Designing a nanobody against a helix-turn-helix regulator

The site posed a problem of mixed chemistry: acidic and basic side chains lay among hydrophobic ones, across both helices and loops. Covering such a surface strips water from charged groups, a cost that a binder has to repay with new interactions. The target was a helix-turn-helix transcriptional regulator from Mogibacterium, possibly a single domain of it, and the binder was a nanobody of 116 residues.

Target sequence: MGNLPHINVDATGKQLKRIRKEHNFSVQDIQRQIGLISAQAIYKWERGLALPSLDNIVILAKLYKVTLDDLLVIE

Starting nanobody: QVQLVESGGGLVRTGGSLRLSCAASGSISKIITFKWYRQAPGLQREWIATIYHSGRVLYASSVEGRFTGSRENEETVYLYLNNLEPEDTAVYYCEVIDLVTDKSYWGQGTQVTVSS

Structure prediction before any mutation:
């Protein structure tokens, strides 16, 4: 049996922030797209303190025009 | 460690095309993102494209439609420069970002010169 994959939460947070900035999106721009999400939640994701929900990850991938593999750092 | 080698620069006439390449070594198994930049004499370095792990590409507006990025494999990317103009004259740089370590590495650059 090999090692099971896992999400590197800290690296994923950094990647989320990098991609957002490359699009010139503010955190408020993300809030408008997702709806019913606080800026604090987005900051927690980008600081690696929490992952977005699966639904939010799918939405972010679409918004950022990348794949899930581009957003998530999976080791 | 990661080493980057850019190539494909040269002298072309206005309207010409070039293919730049960036090859990373020593990081073949890591999740990495490639970015292309250019720096014209006396100007600040300008971001022009990001090529993600999947091969998706995000372009700066200044080059969208004329430049095309592509990913050959995990360690090599291309930048196709089409319909070149003298204003595209610059040293073109590749950066690779190791997403696990958050470290970035830079190549030495490749010169592109567009004559009228």
């Amino acid at each position: 049996m090999g090692n099971l994959p896992h999400i590197n939460v800290d690296a994923t947070g950094k990647q989320l922030k990098r991609i957002r900035k490359e699009h010139n999106f503010s955190v408020q721009d993300i809030q408008r797209q997702i709806g019913l999400i606080s800026a604090q939640a987005i900051y927690k994701w980008e600081r690696g303190l929490a992952l977005p929900s699966l639904d939010n990850i799918v939405i972010l991938a679409k918004l950022y025009k990348v794949t899930l593999d581009d957003l998530l750092v999976i080791e | 460690q990661v080493q980057l080698v850019e190539s494909g620069g040269g002298l072309v006439r206005t309207g010409g095309s070039l293919r730049l390449s960036c090859a990373a070594s020593g990081s073949i198994s890591k999740i990495i993102t490639f970015k292309w930049y250019r720096q014209a004499p006396g100007l600040q370095r300008e971001w022009i494209a990001t090529i993600y792990h999947s091969g998706r590409v995000l372009y700066a507006s200044s080059v969208e439609g004329r430049f095309t990025g592509s990913r050959e494999n995990e360690e090599t990317v291309y930048l196709y420069l089409n319909n070149l103009e003298p204003e595209d004259t610059a040293v073109y740089y590749c950066e690779v970002i190791d997403l696990v370590t958050d470290k970035s590495y830079w190549g030495q650059g490749t010169q592109v010169t567009v004559s009228s």

All structures were computed, and each effect was judged by comparing predicted interfaces, with nothing measured.

At the start, the binder's CDR2 loop lay against target I19, E22, H23 and the stretch from K65 to D70. CDR3 met target K14, Q15, R18 and V73, and CDR1 also touched V73. Each variant carried one or more swaps in the parent, meaning the best nanobody up to that point.

1. L58T left the nanobody a weaker predicted binder. In CDR2, L58 had rested against target E22 and H23, whereas threonine made a hydrogen bond to E22 and gave up that packing. The polar contact apparently did not repay the loss of leucine's larger nonpolar surface, and the parent kept L58.

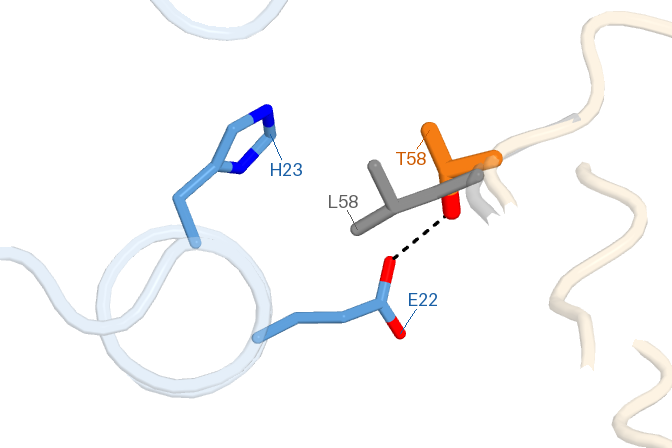
L58T is shown beside target E22 and H23, with the old side chain gray, the new one orange and the target's residues blue. Throughout, dashed lines are the polar contacts of just the one model drawn; the text goes by what most predictions agree on, which may be fewer bonds.

2. The L99F variant, set against the parent, was a far weaker binder in the prediction. L99 in CDR3 had nestled against target Q15 and V73, but with phenylalanine the nanobody could not be placed reliably. Both residues are hydrophobic, so the bulk or rigidity of the ring was the likelier trouble.

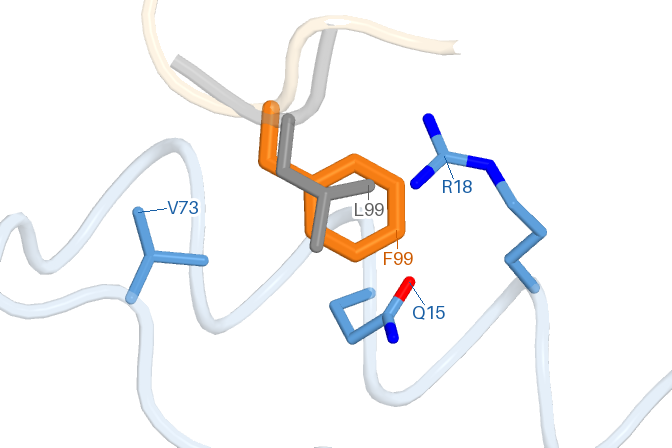
L99F is shown with target Q15, R18 and V73.

3. For I97N, computed binding was weaker than the parent's. I97 in CDR3 had leaned on target R18, while asparagine found no lasting partner. Arginine offers a hydrocarbon stem as well as a charge, which may explain why a nonpolar neighbor suited it.

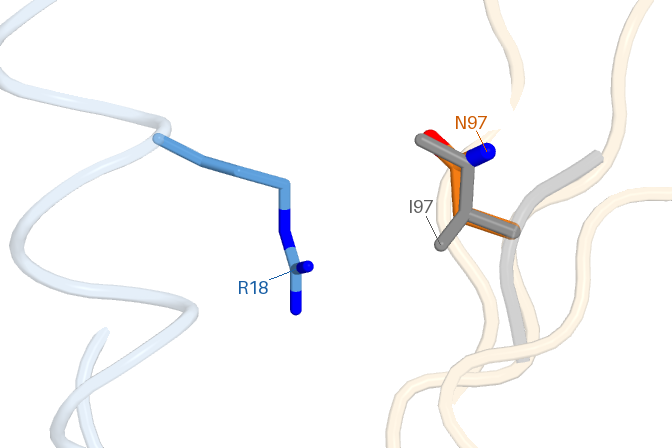
I97N is shown with target R18.

4. With R56S, predicted binding went up. The CDR2 arginine had hydrogen-bonded to the backbone of target K65 and lain against T67. Serine instead touched target V66 and hydrogen-bonded to D70, while binder S54 gained a hydrogen bond to target T67. A small hydroxyl side chain seemed to let the loop settle more snugly, and this variant became the parent.

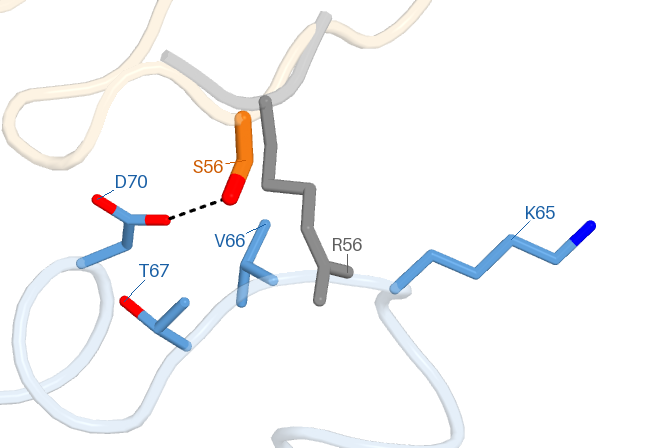
R56S is shown with target K65, V66, T67 and D70.

5. S56N with L99T left a far weaker binder, as modelled. Asparagine traded serine's contacts with target V66 and D70 for a hydrogen bond to the K65 backbone, and the shorter T99 only grazed target A11, Q15, R18 and V73. Binder I31 also lost target V73, and binder S54 lost target T67. The damage spanned several loops and could not be assigned to either swap alone.

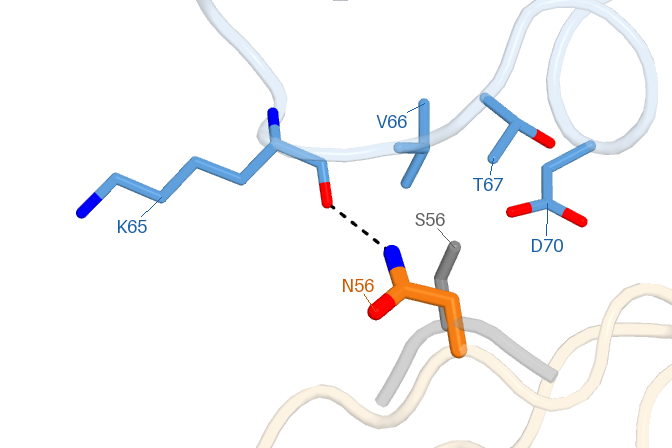
S56N is shown with target K65, V66, T67 and D70.

6. Compared with the parent, the variant carrying Y52E and S54T was predicted to bind far more weakly. In CDR2, Y52 had fitted against target I19, V66 and D70 and hydrogen-bonded to E22, while S54 had bonded to target T67 and D70. No dependable complex emerged for the variant. Replacing a ring with an acid near target carboxylates was a plausible cause, though threonine's extra methyl group may also have mattered.

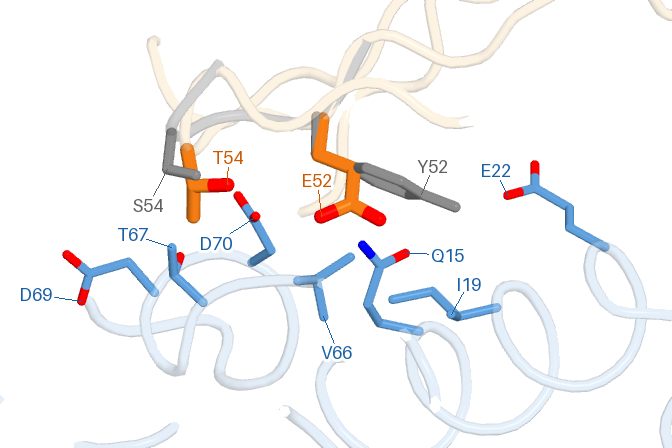
Y52E and S54T are laid onto the parent's pose, near target I19, E22, V66, T67 and D70.

7. For Y52W with G55E, expected binding fell far below the parent's. G55 had only brushed target D70, and the variant's placement was too uncertain to reveal new contacts. Tryptophan might have crowded the space that tyrosine filled, or glutamate might have repelled target D70 or strained a turn that needed glycine.

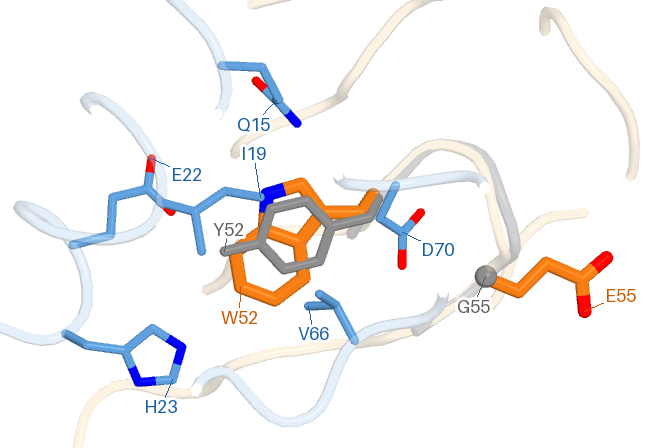
Y52W and G55E are shown with target I19, E22, H23, V66 and D70.

8. With S54G, predicted binding was about flat. Glycine lost serine's side-chain contacts with target T67 and D70 but kept the backbone hydrogen bond to D70. Binder G55 gained a backbone bond to that same aspartate as binder H53 lost its own. This rearrangement may have compensated for the missing hydroxyl, but it brought no advantage, and S54 stayed.

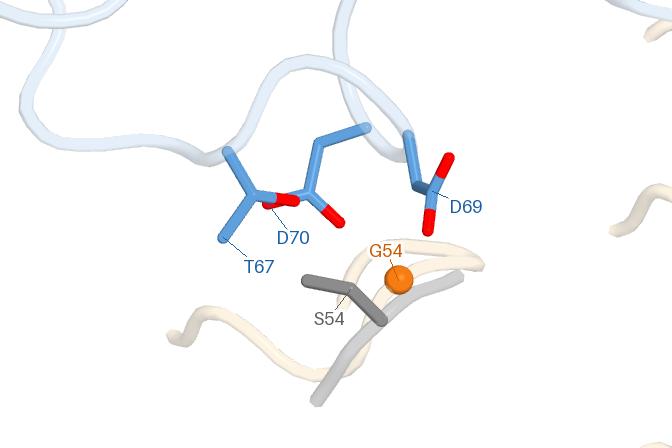
S54G is shown with target T67, D69 and D70.

9. K103E left a roughly equal binder in the prediction. Neither lysine nor glutamate at this CDR3 position held a persistent contact with the target, which probably explained why even a charge reversal mattered so little. The swap was not carried forward.

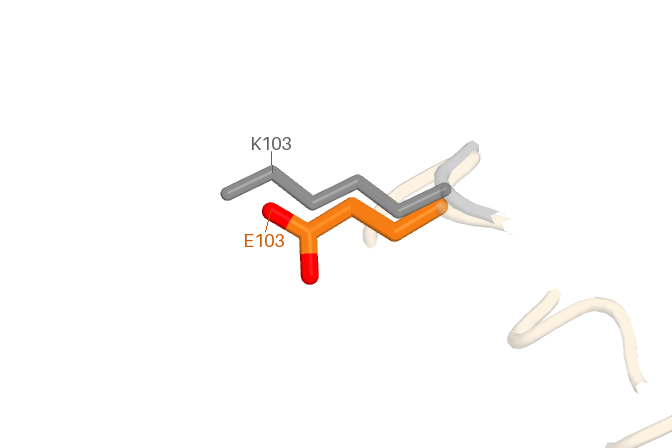
K103E is shown with no target residue close enough to be drawn.

10. The D102L variant, set against the parent, was a far weaker predicted binder. D102 in CDR3 had formed salt bridges with target K14 and R18, and with leucine there was no trustworthy binding arrangement. Leucine has a similar branched shape but no charge, suggesting that this basic patch needed an acidic partner.

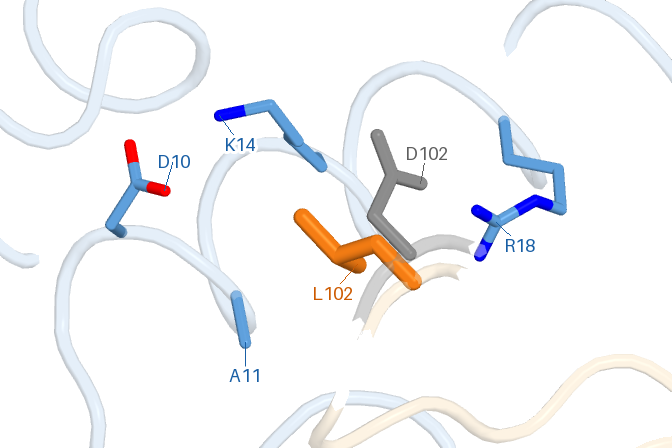
D102L is shown with target D10, A11, K14 and R18.

11. For Y52Q with L58V, modelled binding was far weaker than the parent's. The swaps removed the ring beside target I19 and V66 and shortened the side chain beside target E22 and H23, and the nanobody found no convincing position. Lost packing was a reasonable inference, though the share of each swap remained unknown.

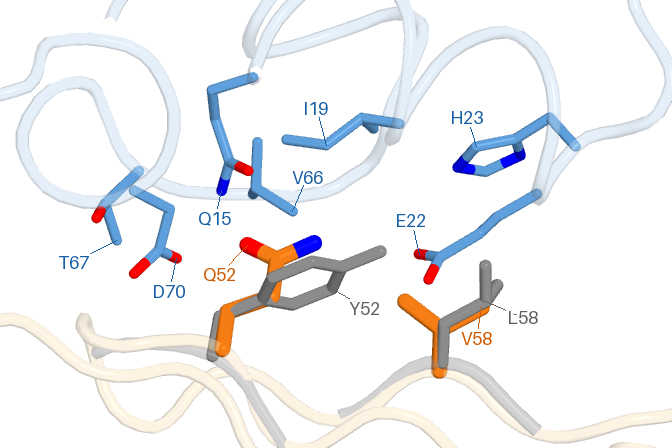
Y52Q and L58V are laid onto the parent's pose, near target I19, E22, H23, V66 and D70.

12. With I31S and H53Y together, computed binding stayed about level. In CDR1, isoleucine's packing against target V73 dwindled to serine's faint touch on V73 and I74. In CDR2, tyrosine kept histidine's backbone hydrogen bond to target D70 and added packing against D69. A loss and a gain may have cancelled, and the parent was unchanged.

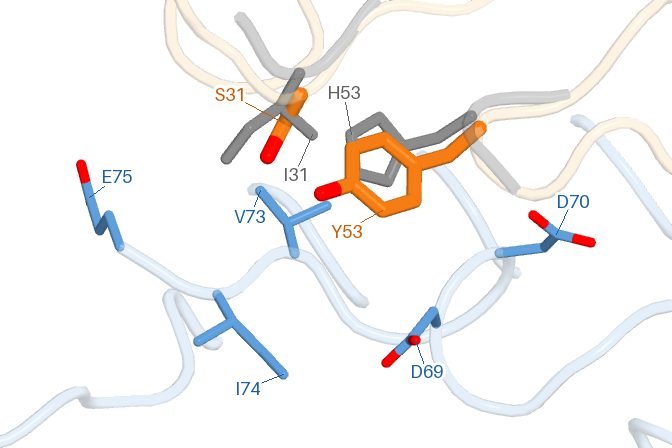
I31S and H53Y are shown with target D69, D70, V73 and I74.

13. I31R made the nanobody a stronger predicted binder. Arginine preserved isoleucine's contact with target V73, extended it to I74, hydrogen-bonded to the backbones of D69 and I74, and formed a salt bridge with D69. Binder H53 also gained a hydrogen bond to target D69. The long stem apparently did the nonpolar work while the charged tip reached new partners. This variant became the parent.

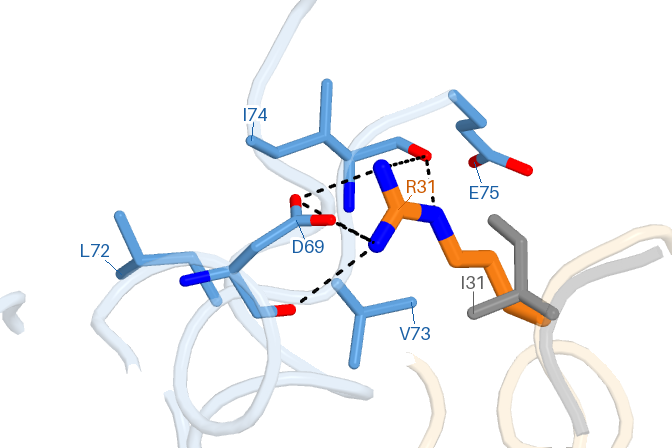
I31R is shown with target D69, L72, V73, I74 and E75.

14. Set against that parent, the variant with H53Y and L99E was predicted to bind more strongly. Y53 lay against target D69 where histidine had hydrogen-bonded, and it retained the backbone bond to D70. E99 gave up leucine's contact with target V73 but stayed against Q15 and added a hydrogen bond to it. Binder Y52 gained packing with target E22. Binder R31 gained a bond to the target L72 backbone while losing its D69 salt bridge and its I74 contacts. With so many exchanges, neither swap could take sole credit, and both passed into the parent.

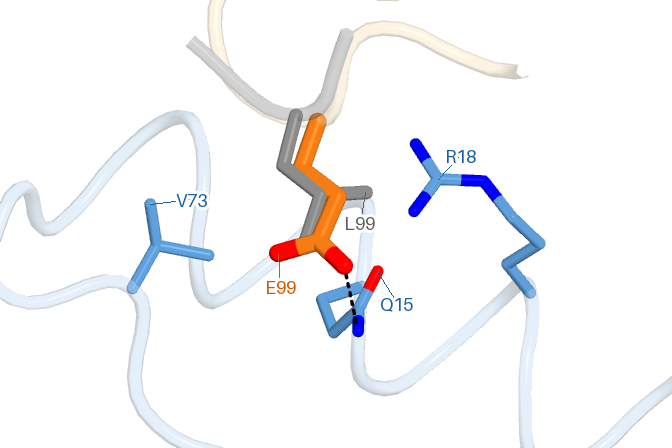
L99E is shown with target Q15, R18 and V73.

15. Y52D with E99F left a far weaker binder in the computation. The complex could not be modelled with confidence. Aspartate put a short acid where tyrosine had met target I19, E22, V66 and D70, and phenylalanine could not supply glutamate's hydrogen bond to target Q15. Either might have sufficed, since F99 had already fared badly alone in an earlier parent.

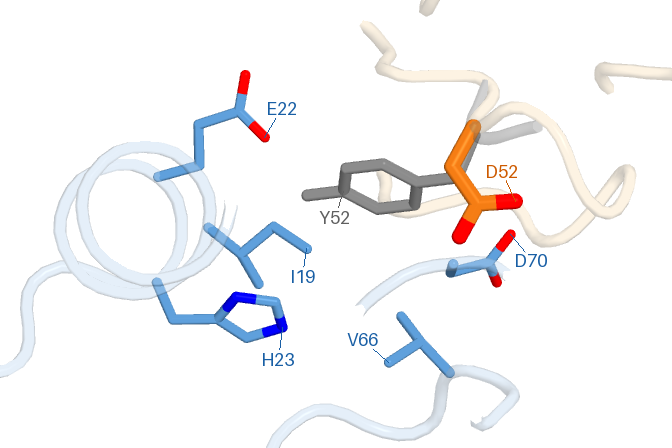
Y52D is laid onto the parent's pose, near target I19, E22, H23, V66 and D70.

16. For S54G in the current parent, predicted binding was weaker. Glycine again kept only its backbone bond to target D70. Binder Y53 lost its own backbone bond to that residue, and binder Y52 lost its packing with target E22. Unlike in variant 8, binder G55 gained no replacement bond, which may explain why a once-tolerated swap now carried a cost. S54 was retained.

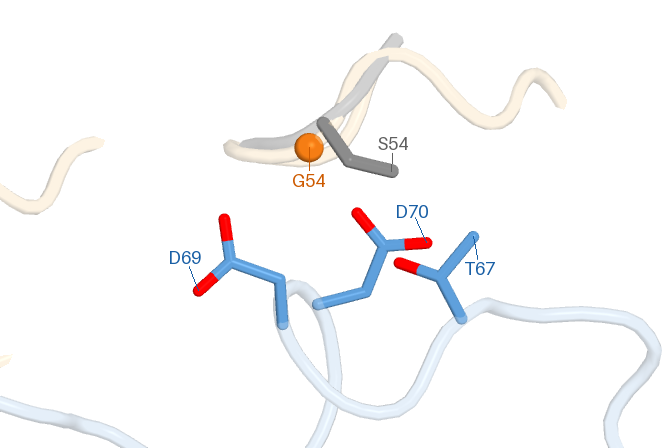
S54G is shown with target T67, D69 and D70.

17. With Y53R and S54N, expected binding was sharply down. The parent's residues had engaged target T67, D69 and D70, but the variant yielded no reliable complex, so new contacts could not explain the result. Placing arginine near target acids was evidently no guarantee of a gain, at least alongside a larger residue at binder position 54.

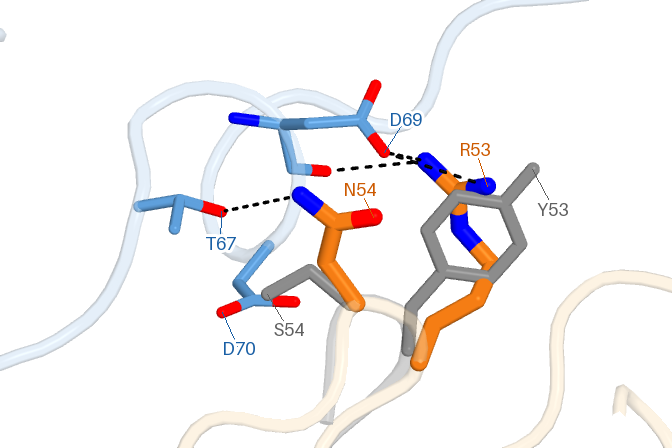
Y53R and S54N are shown with target T67, D69 and D70.

The best design overall was variant 14, which carried I31R, H53Y, R56S and L99E. It was predicted to bind far better than the starting nanobody, and its interface was modelled with confidence.

Final nanobody: QVQLVESGGGLVRTGGSLRLSCAASGSISKRITFKWYRQAPGLQREWIATIYYSGSVLYASSVEGRFTGSRENEETVYLYLNNLEPEDTAVYYCEVIDEVTDKSYWGQGTQVTVSS

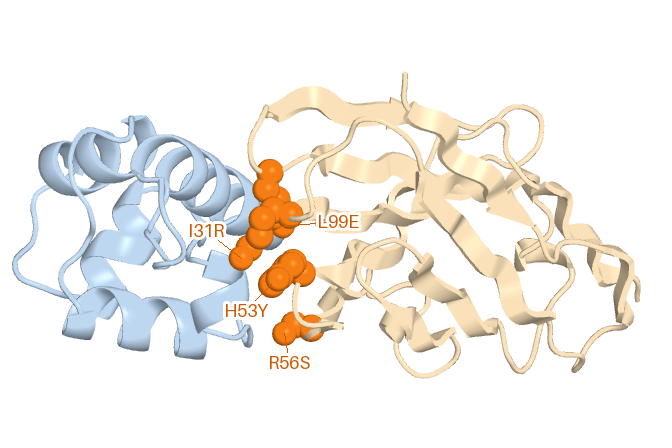
The whole final complex is shown with the target pale blue, the binder pale orange and the side chains that differ from the start as orange spheres.

The predictions favored an interface centered on CDR2. There the binder did best with tyrosine at 52 against target I19, E22, V66 and D70, small hydroxyl side chains at 54 and 56 bonding to target D70, and leucine at 58 against target E22 and H23. Binder K35 also paired with target E22, though it was never varied. In CDR1, arginine at 31 combined packing against target V73 with hydrogen bonds to the nearby backbone. In CDR3, nonpolar I97 and acidic D102 suited the target's basic patch at K14 and R18. Binder Y53 and E99 were favored as a pair.

The predictions disfavored phenylalanine at binder position 99, leucine in place of the acid at 102, and small polar replacements at 58 and 97. Every variant that replaced Y52 fared far worse, although each also carried another swap. Glycine at 54 was tolerated in one parent and costly in another, so serine was the safer predicted choice.